Designing a nanobody against an Acinetobacter DUF1871 family protein

Target, a DUF1871 family protein from Acinetobacter: MTQPDPAEQFILNIRQTLNHDWNPISVGNSPELQDEYDSYIDGLLDILDDENASIDALKDYLLIIENEQMGLEPDSNKAQKVAEKLWQHFERFIA

Starting nanobody, numbered sequentially along the chain: QVQLQESGGGSVQAGGSLTLSCAASGYTDLLRTMGWFRQAPGKENEGVAAILWRSGSTTYADSVKGRFTISRDNAKDTVYLRMNSLKPEDTAIYYCASGTVRERLRGEPGYWGQGTQVTVSS

The two are predicted to dock like this:
């Protein structure tokens, strides 16, 4: 197998993290619903290109979605871990 | 438009040190991420180190962790790569580059310097 496309792999890693590590409405393991969280990816990319990009900015974005868009009690510990993993994907992509 | 110019390359013996500079000019308020990449003969480009312009947060390739340090001089719009404990495997042309995540995802070229040669002899 030759070297994968870094841009495609970056987006796939984000999708997988949203589906399997974040997964706030328990749909990420369903084969027909693998795109359920895809609408949030643009917001993550905007955060990463903002001059104030940070793990905290990623975490706050996830918590706002959980509370305001999904009507859930925010899960701060999980959101922290997910934000850290998203940040790791970002670091590998820019290095 | 942003222009990037590398300097500081040269030849050293294994175990030696060099510091590379990347001077940015033009509309530098648009900078987000600056990085160093290298290309050894017959090999593909690899990332070496990156720094986020505002926060100063840094990341490194595993092969250079503990030996190389990336830093920024806010007053001069200049990024540095301090390379210590150099090995022959570090021999490459080193490039400074800048760009956003979205630009890279779209396949846009970003801003690149012309490169500076680093040669490490046994």
């Amino acid at each position: 197998m030759t070297q994968p496309d870094p841009a495609e792999q970056f987006i796939l890693n984000i999708r997988q993290t949203l589906n399997h590590d974040w997964n706030p409405i328990s749909v990420g393991n369903s084969p027909e619903l693998q795109d359920e969280y895809d609408s949030y990816i643009d917001g993550l990319l905007d955060i990463l290109d903002d001059e104030n990009a940070s793990i905290d900015a990623l975490k706050d974005y996830l918590l706002i979605i959980e509370n305001e868009q999904m009507g859930l009690e925010p899960d701060s510990n999980k959101a922290q871990k997910v934000a850290e993993k998203l940040w790791q994907h970002f670091e590998r992509f820019i290095a | 438009q942003v222009q990037l110019q590398e300097s500081g390359g040269g030849s050293v013996q294994a175990g030696g040190s060099l510091t590379l500079s990347c001077a940015a000019s033009g509309y530098t308020d648009l900078l987000r991420t600056m990085g160093w990449f290298r290309q050894a003969p017959g090999k593909e480009n690899e990332g070496v180190a990156a720094i986020l312009w505002r926060s100063g947060s840094t990341t490194y390739a595993d092969s250079v962790k503990g030996r190389f340090t990336i830093s920024r001089d806010n007053a001069k719009d200049t990024v540095y790569l301090r390379m210590n404990s150099l090995k022959p495997e570090d021999t490459a042309i080193y490039y400074c580059a800048s760009g956003t995540v979205r630009e890279r995802l779209r396949g846009e070229p970003g801003y690149w310097g012309q490169g500076t040669q680093v040669t490490v002899s046994s």

All structures and binding effects here are computed, not measured, and may be mistaken.

1. Problem: What happens with the nanobody swaps T33F in CDR1 and A50G in CDR2? Solution: The pair is predicted to destabilize the complex severely. In the parent sequence, both small side chains rest against target I94. The variant has no reliable binding pose. Phenylalanine may crowd this spot while glycine removes a supporting methyl group, but their effects cannot be separated.

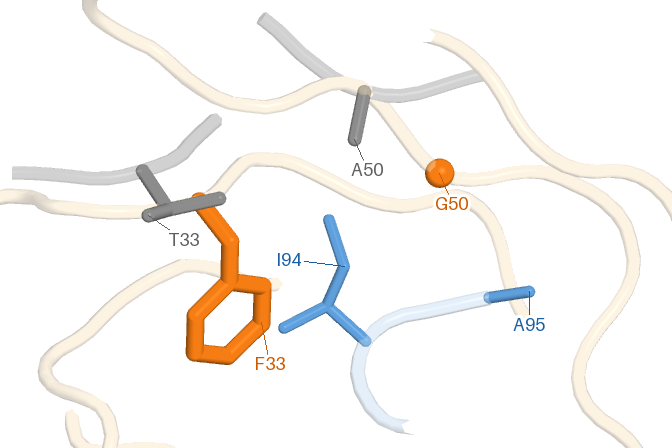
T33F and A50G near target I94 and A95, with old side chains gray, new ones orange and target residues blue. Dashes in these pictures mark polar contacts in a single prediction; the description keeps to bonds found in a majority of the models.

2. Problem: How do R32S in CDR1 and T59I in CDR2 fare together? Solution: Predicted affinity decreases sharply. Binder R32 hydrogen-bonds to the backbone of target D49 and lies against E51, while binder T59 meets target E91 and I94. The variant cannot be placed with confidence. Serine probably lacks the reach for arginine's bond, and isoleucine removes a hydroxyl beside an acidic residue.

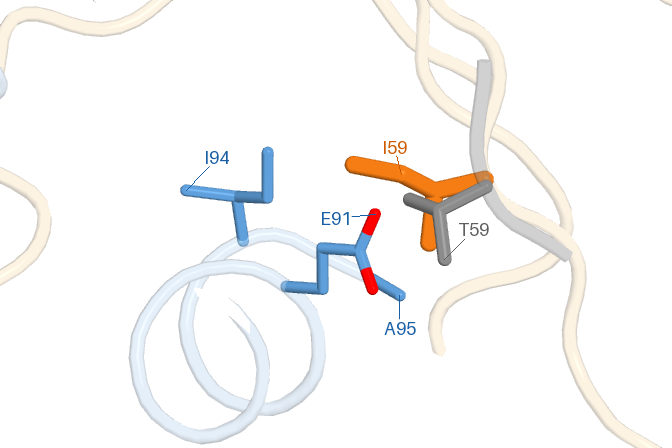
T59I near target E91, I94 and A95, overlaid on the parent pose.

3. Problem: What follows from R54S and T59L in CDR2 with R102Y and L105M in CDR3? Solution: The variant scores far below the parent sequence. Binder R54 forms a salt bridge with target E51, and binder R102 forms them with target D42 and D46. Binder L105 nestles among target A7, I11, L45 and F93. Removing two positive charges from an acidic site while altering hydrophobic contacts may be too much at once, though no dependable pose shows what gives way.

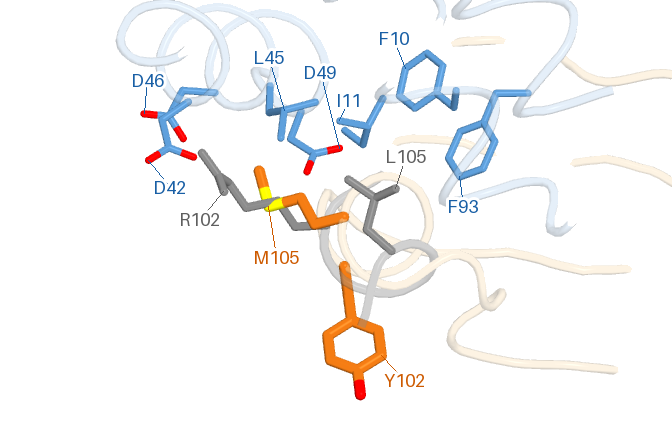
L105M and R102Y near target I11, D42, L45, D46 and F93, overlaid on the parent pose.

4. Problem: What is the effect of L52I in CDR2 with T100G, R104S and L105M in CDR3? Solution: The set is predicted to be neutral, so the parent sequence stays. The nanobody docks differently. Its residue 52 leaves target W87 and F90 for I94, and residue 100 leaves D49 to graze A7. Binder S104 trades a backbone bond with target F93 for one with E8, and M105 meets target I11, I41 and L45. The new contacts apparently offset the lost ones.

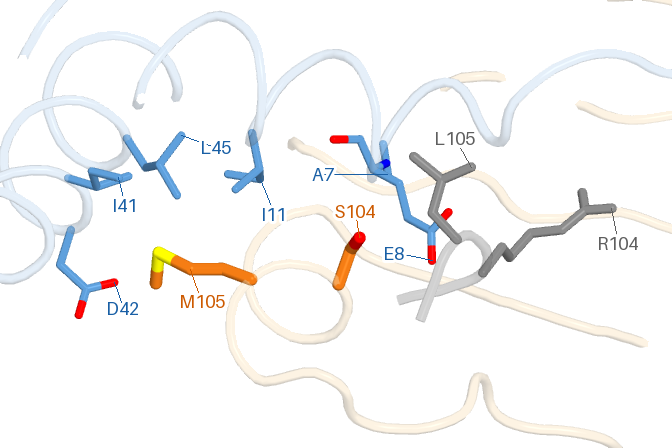
L105M and R104S near target A7, E8, I11, I41 and L45, with the parent overlaid on the new pose.

5. Problem: How does CDR2 respond to L52I and R54Q? Solution: These swaps are predicted to be deleterious. Binder I52 keeps leucine's contacts with target W87 and F90 and adds I94. Uncharged Q54 still touches target E51 but loses the salt bridge and a hydrogen bond to N52. Either those losses or isoleucine's branched shape could be responsible.

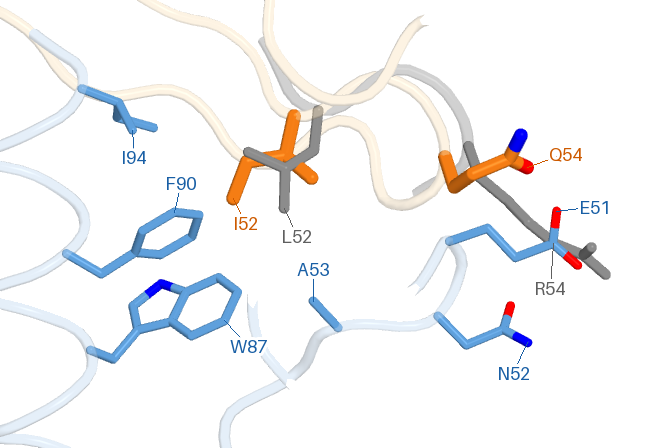
L52I and R54Q near target E51, N52, W87, F90 and I94.

6. Problem: What do T33Q and R54S do? Solution: Predicted affinity is essentially unchanged, and neither swap is kept. The longer binder Q33 retains target I94, reaches F90 and hydrogen-bonds to D49. Binder S54 replaces the E51 salt bridge and N52 bond with a bond to the target's E51 backbone. The salt bridge thus looks dispensable, at least with these gains.

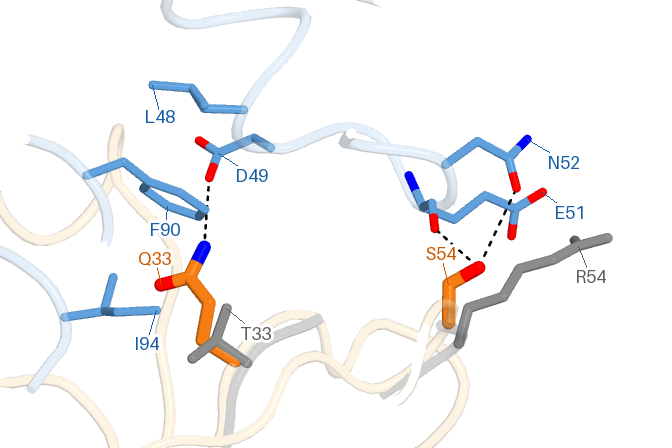
T33Q and R54S near target D49, E51, N52, F90 and I94.

7. Problem: What comes of R32L with L52D? Solution: The variant scores below the parent sequence. It adopts another pose, where binder L32 lies against target A7 and F93 instead of D49 and E51. Binder D52 makes no lasting contact, whereas leucine covered target W87 and F90. A carboxylate is plausibly a poor partner for those rings, and leucine cannot supply R32's hydrogen bond.

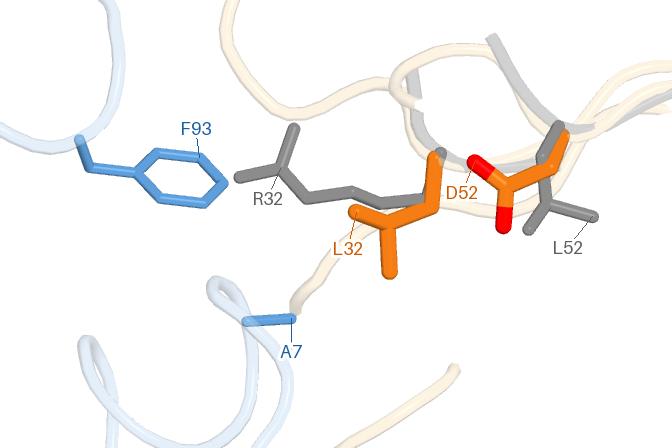
R32L and L52D with target A7 and F93, the parent overlaid on the new pose.

8. Problem: How does CDR3 take V101I and L105I? Solution: A large decrease in affinity is predicted. Binder V101 sits among target F10, D49, F90 and F93, bonding to D49 through its backbone, and L105 covers the adjoining hydrophobic patch. Both swaps preserve hydrophobicity, yet no trustworthy pose emerges. This suggests that shape matters, since one adds a carbon and the other moves a branch toward the backbone.

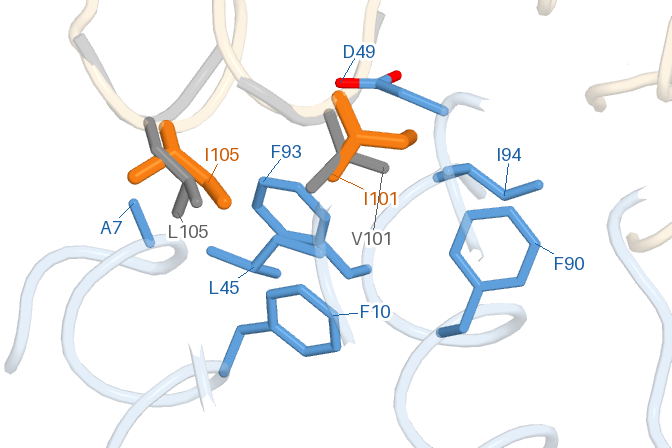
V101I and L105I near target A7, F10, L45, D49, F90 and F93.

9. Problem: What results from combining R32Y, A50V, R102G and L105I? Solution: The combination is predicted to be strongly deleterious. It removes both binder arginines that engage the target's acidic stretch from D42 to E51, enlarges the side chain facing I94 and reshapes the one facing I11 and L45. The binding mode is left uncertain, and no single swap can be blamed.

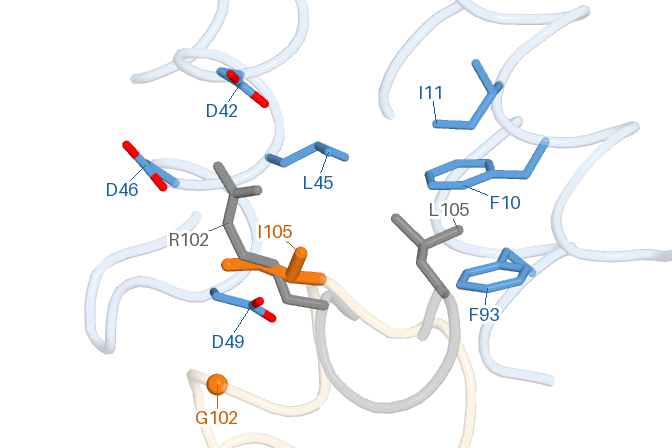
L105I and R102G near target I11, D42, L45, D46 and F93, overlaid on the parent pose.

10. Problem: Where do R54K and S57A in CDR2 lead? Solution: They are predicted to stabilize the complex, and both enter the parent sequence. Binder K54, still positive, preserves the salt bridge to target E51 and the bond to N52. Binder S57 only brushed target W87, and alanine has no consistent partner. These nearly identical contacts do not explain the gain.

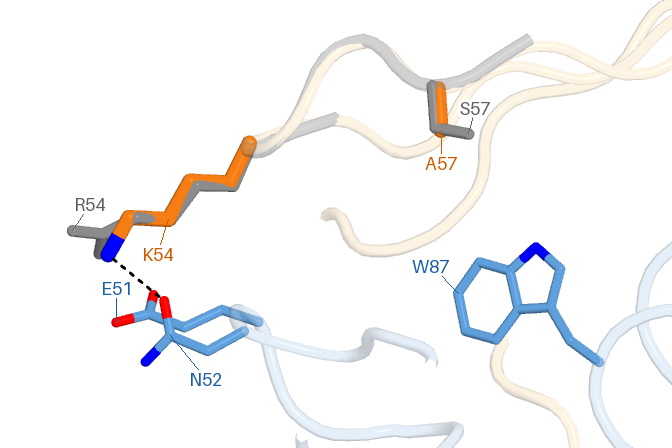
R54K and S57A near target E51, N52 and W87.

11. Problem: How do R32H and T100Y compare with the parent sequence? Solution: The variant scores far below it. Binder R32 and T100 both meet target D49, and the variant yields no credible pose. Two rings may fit poorly around that aspartate, and histidine is shorter than arginine and usually uncharged.

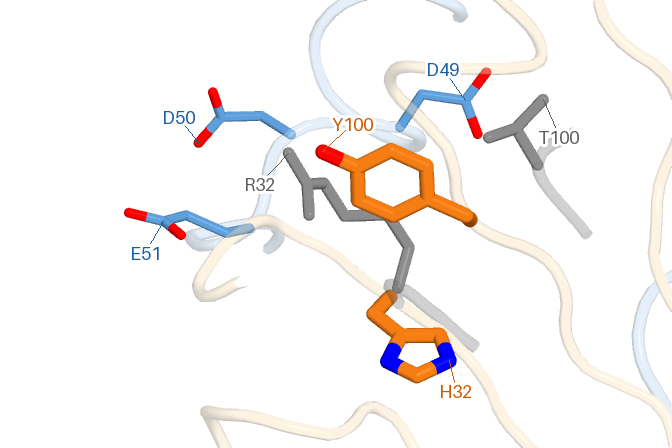
R32H and T100Y near target D49, D50 and E51, overlaid on the parent pose.

12. Problem: What about the adjacent CDR2 swaps T58L and T59F? Solution: Predicted affinity decreases steeply. Binder residue 58 loses its faint touch on target E91, while F59 keeps E91 and I94 and adds A95. Binder V101 gains target L48 and L105 gains F10, but T33 loses I94. The added contacts bring no net predicted benefit, and the size of the drop is unexplained.

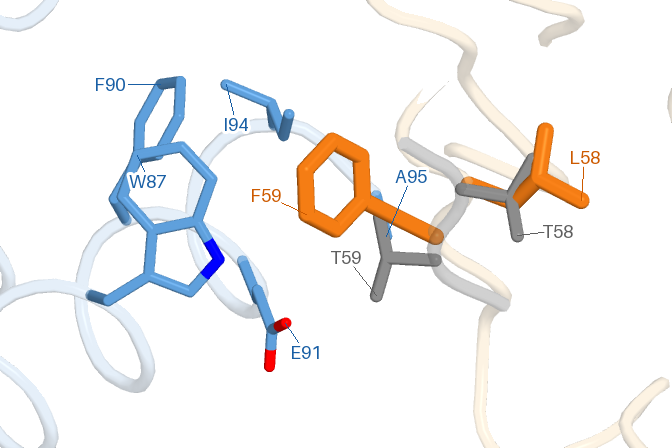
T59F and T58L near target W87, F90, E91, I94 and A95.

13. Problem: What is the outcome of T58A with R104K? Solution: The pair is predicted to be beneficial and is carried forward. Binder A58 skims target E91, as threonine did. Binder K104 stays against target F93, and the hydrogen bond moves from the I94 backbone, arginine's partner in the current parent sequence, to that of F93. Either cation suits carbonyls at a helix end, so the improvement has no obvious source.

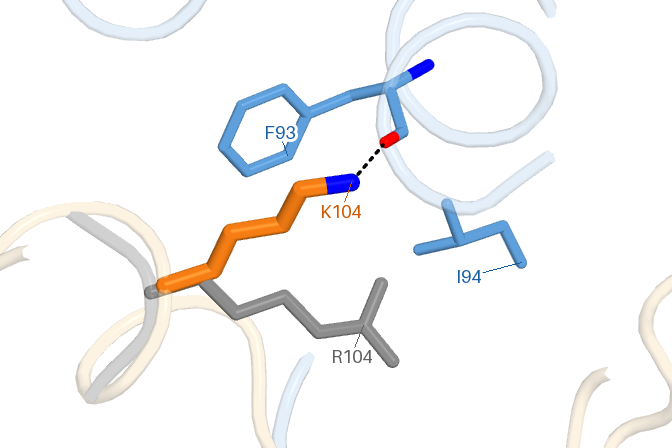
R104K near target F93 and I94.

14. Problem: What happens on introducing R32Q and L105N? Solution: These swaps are predicted to destabilize the complex greatly. Binder residue 32 loses its charge beside target D49 and E51, and residue 105 turns polar where it faced target A7, I11, L45 and F93. No pose is well supported. An amide would likely find few bonding partners on that greasy patch.

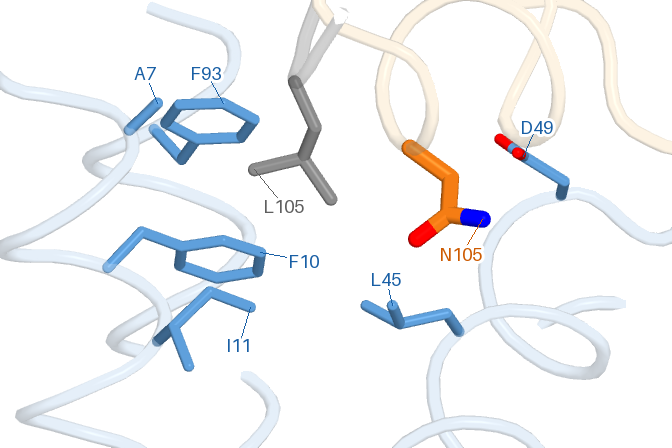
L105N near target A7, F10, I11, L45 and F93, overlaid on the parent pose.

15. Problem: How does CDR3 fare with T100F, V101I, R102G and L105P? Solution: The variant falls far below the parent sequence in score. Binder residues 100 to 102 surround target D49, with two backbone hydrogen bonds to it, while L105 supplies hydrophobic contact. Added bulk, a flexible glycine and a rigid proline may distort the loop, but the modelled placement is too uncertain to tell.

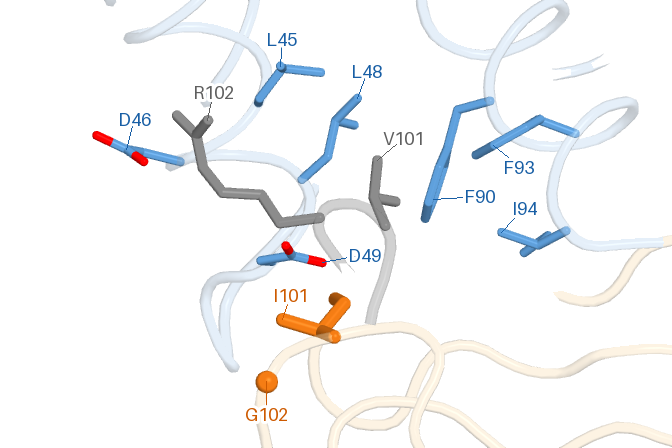
V101I and R102G near target L45, D46, D49, F90 and F93, overlaid on the parent pose.

16. Problem: What do R32T and T59N change? Solution: Predicted affinity decreases markedly. The pose shifts, and binder T32, without arginine's bond, only grazes target L48, D49 and F90. Binder N59 leaves target E91 and I94 for A95. Although binder L52 gains target I94, A50 loses it, and K54 loses its salt bridge and hydrogen bond. The two original residues may help hold the neighboring loops in position.

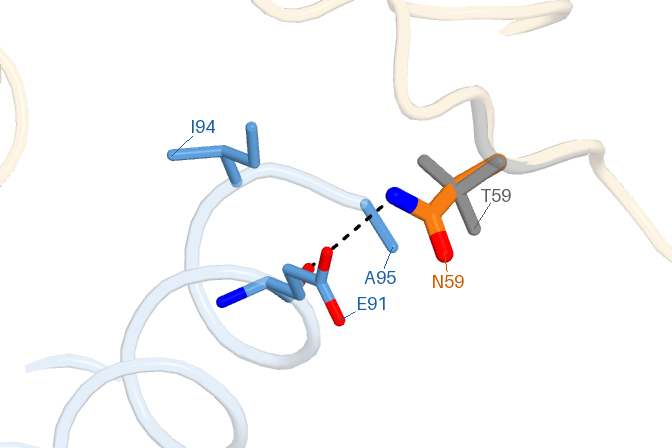
T59N near target E91, I94 and A95, with the parent overlaid on the new pose.

17. Problem: What follows from K54G in CDR2 with G99L, R102H and K104R in CDR3? Solution: Predicted affinity increases, and all four swaps are kept. Binder H102 gives up the salt bridges to target D42 and D46 but hydrogen-bonds to D46 and D49, retaining L45 contact and its backbone bond to D49. Restored R104 lies along target F93 and I94, bonding to the latter's backbone. G54 scarcely reaches target E51, and residue 99 still has no regular target contact. Binder T59 gains target A95, while V101 loses F10 and F93. Histidine's close polar fit may help, but no swap is tested alone.

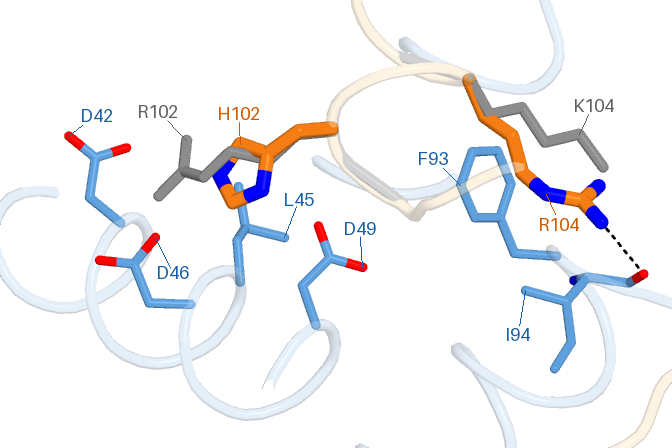
R102H and K104R near target D42, L45, D46, D49, F93 and I94.

The best design is variant 17, which differs from the start by R54G, S57A, T58A, G99L and R102H. It scores far above the starting nanobody, with a confidently predicted interface.

Final nanobody: QVQLQESGGGSVQAGGSLTLSCAASGYTDLLRTMGWFRQAPGKENEGVAAILWGSGAATYADSVKGRFTISRDNAKDTVYLRMNSLKPEDTAIYYCASLTVHERLRGEPGYWGQGTQVTVSS

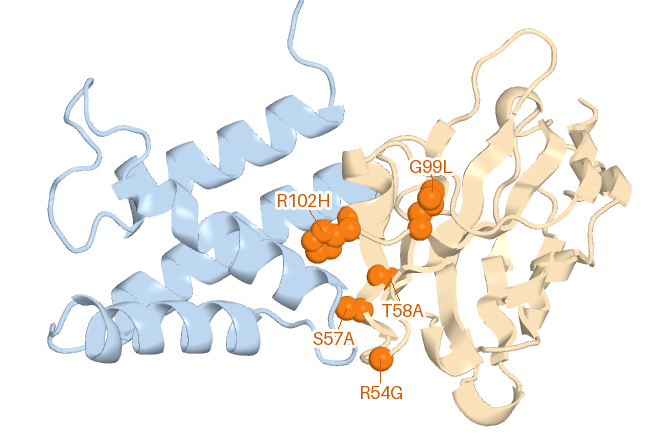
The final complex, with the target pale blue, the nanobody pale orange and side chains that differ from the start as orange spheres.

The predictions favor a binder that surrounds target D49 with hydrogen bonds and covers the nearby hydrophobic surfaces. Around D49, they favor binder R32, compact T100 and V101, and a hydrogen-bond donor at 102, histidine or arginine, that also reaches target D46. Binder L105 suits target A7, I11, L45 and F93, and L52 suits W87 and F90. Target I94 is served by small binder side chains, T33, A50 and T59, with arginine or lysine at 104 bonding to the nearby backbone. A positive charge at binder 54 appears optional.

The predictions disfavor replacing binder R32 or T59, aromatic bulk at 33 or 100, isoleucine at 101, an acid at 52, and isoleucine, asparagine or proline at 105. Each of these appears only alongside other swaps, so the individual cautions remain inferences.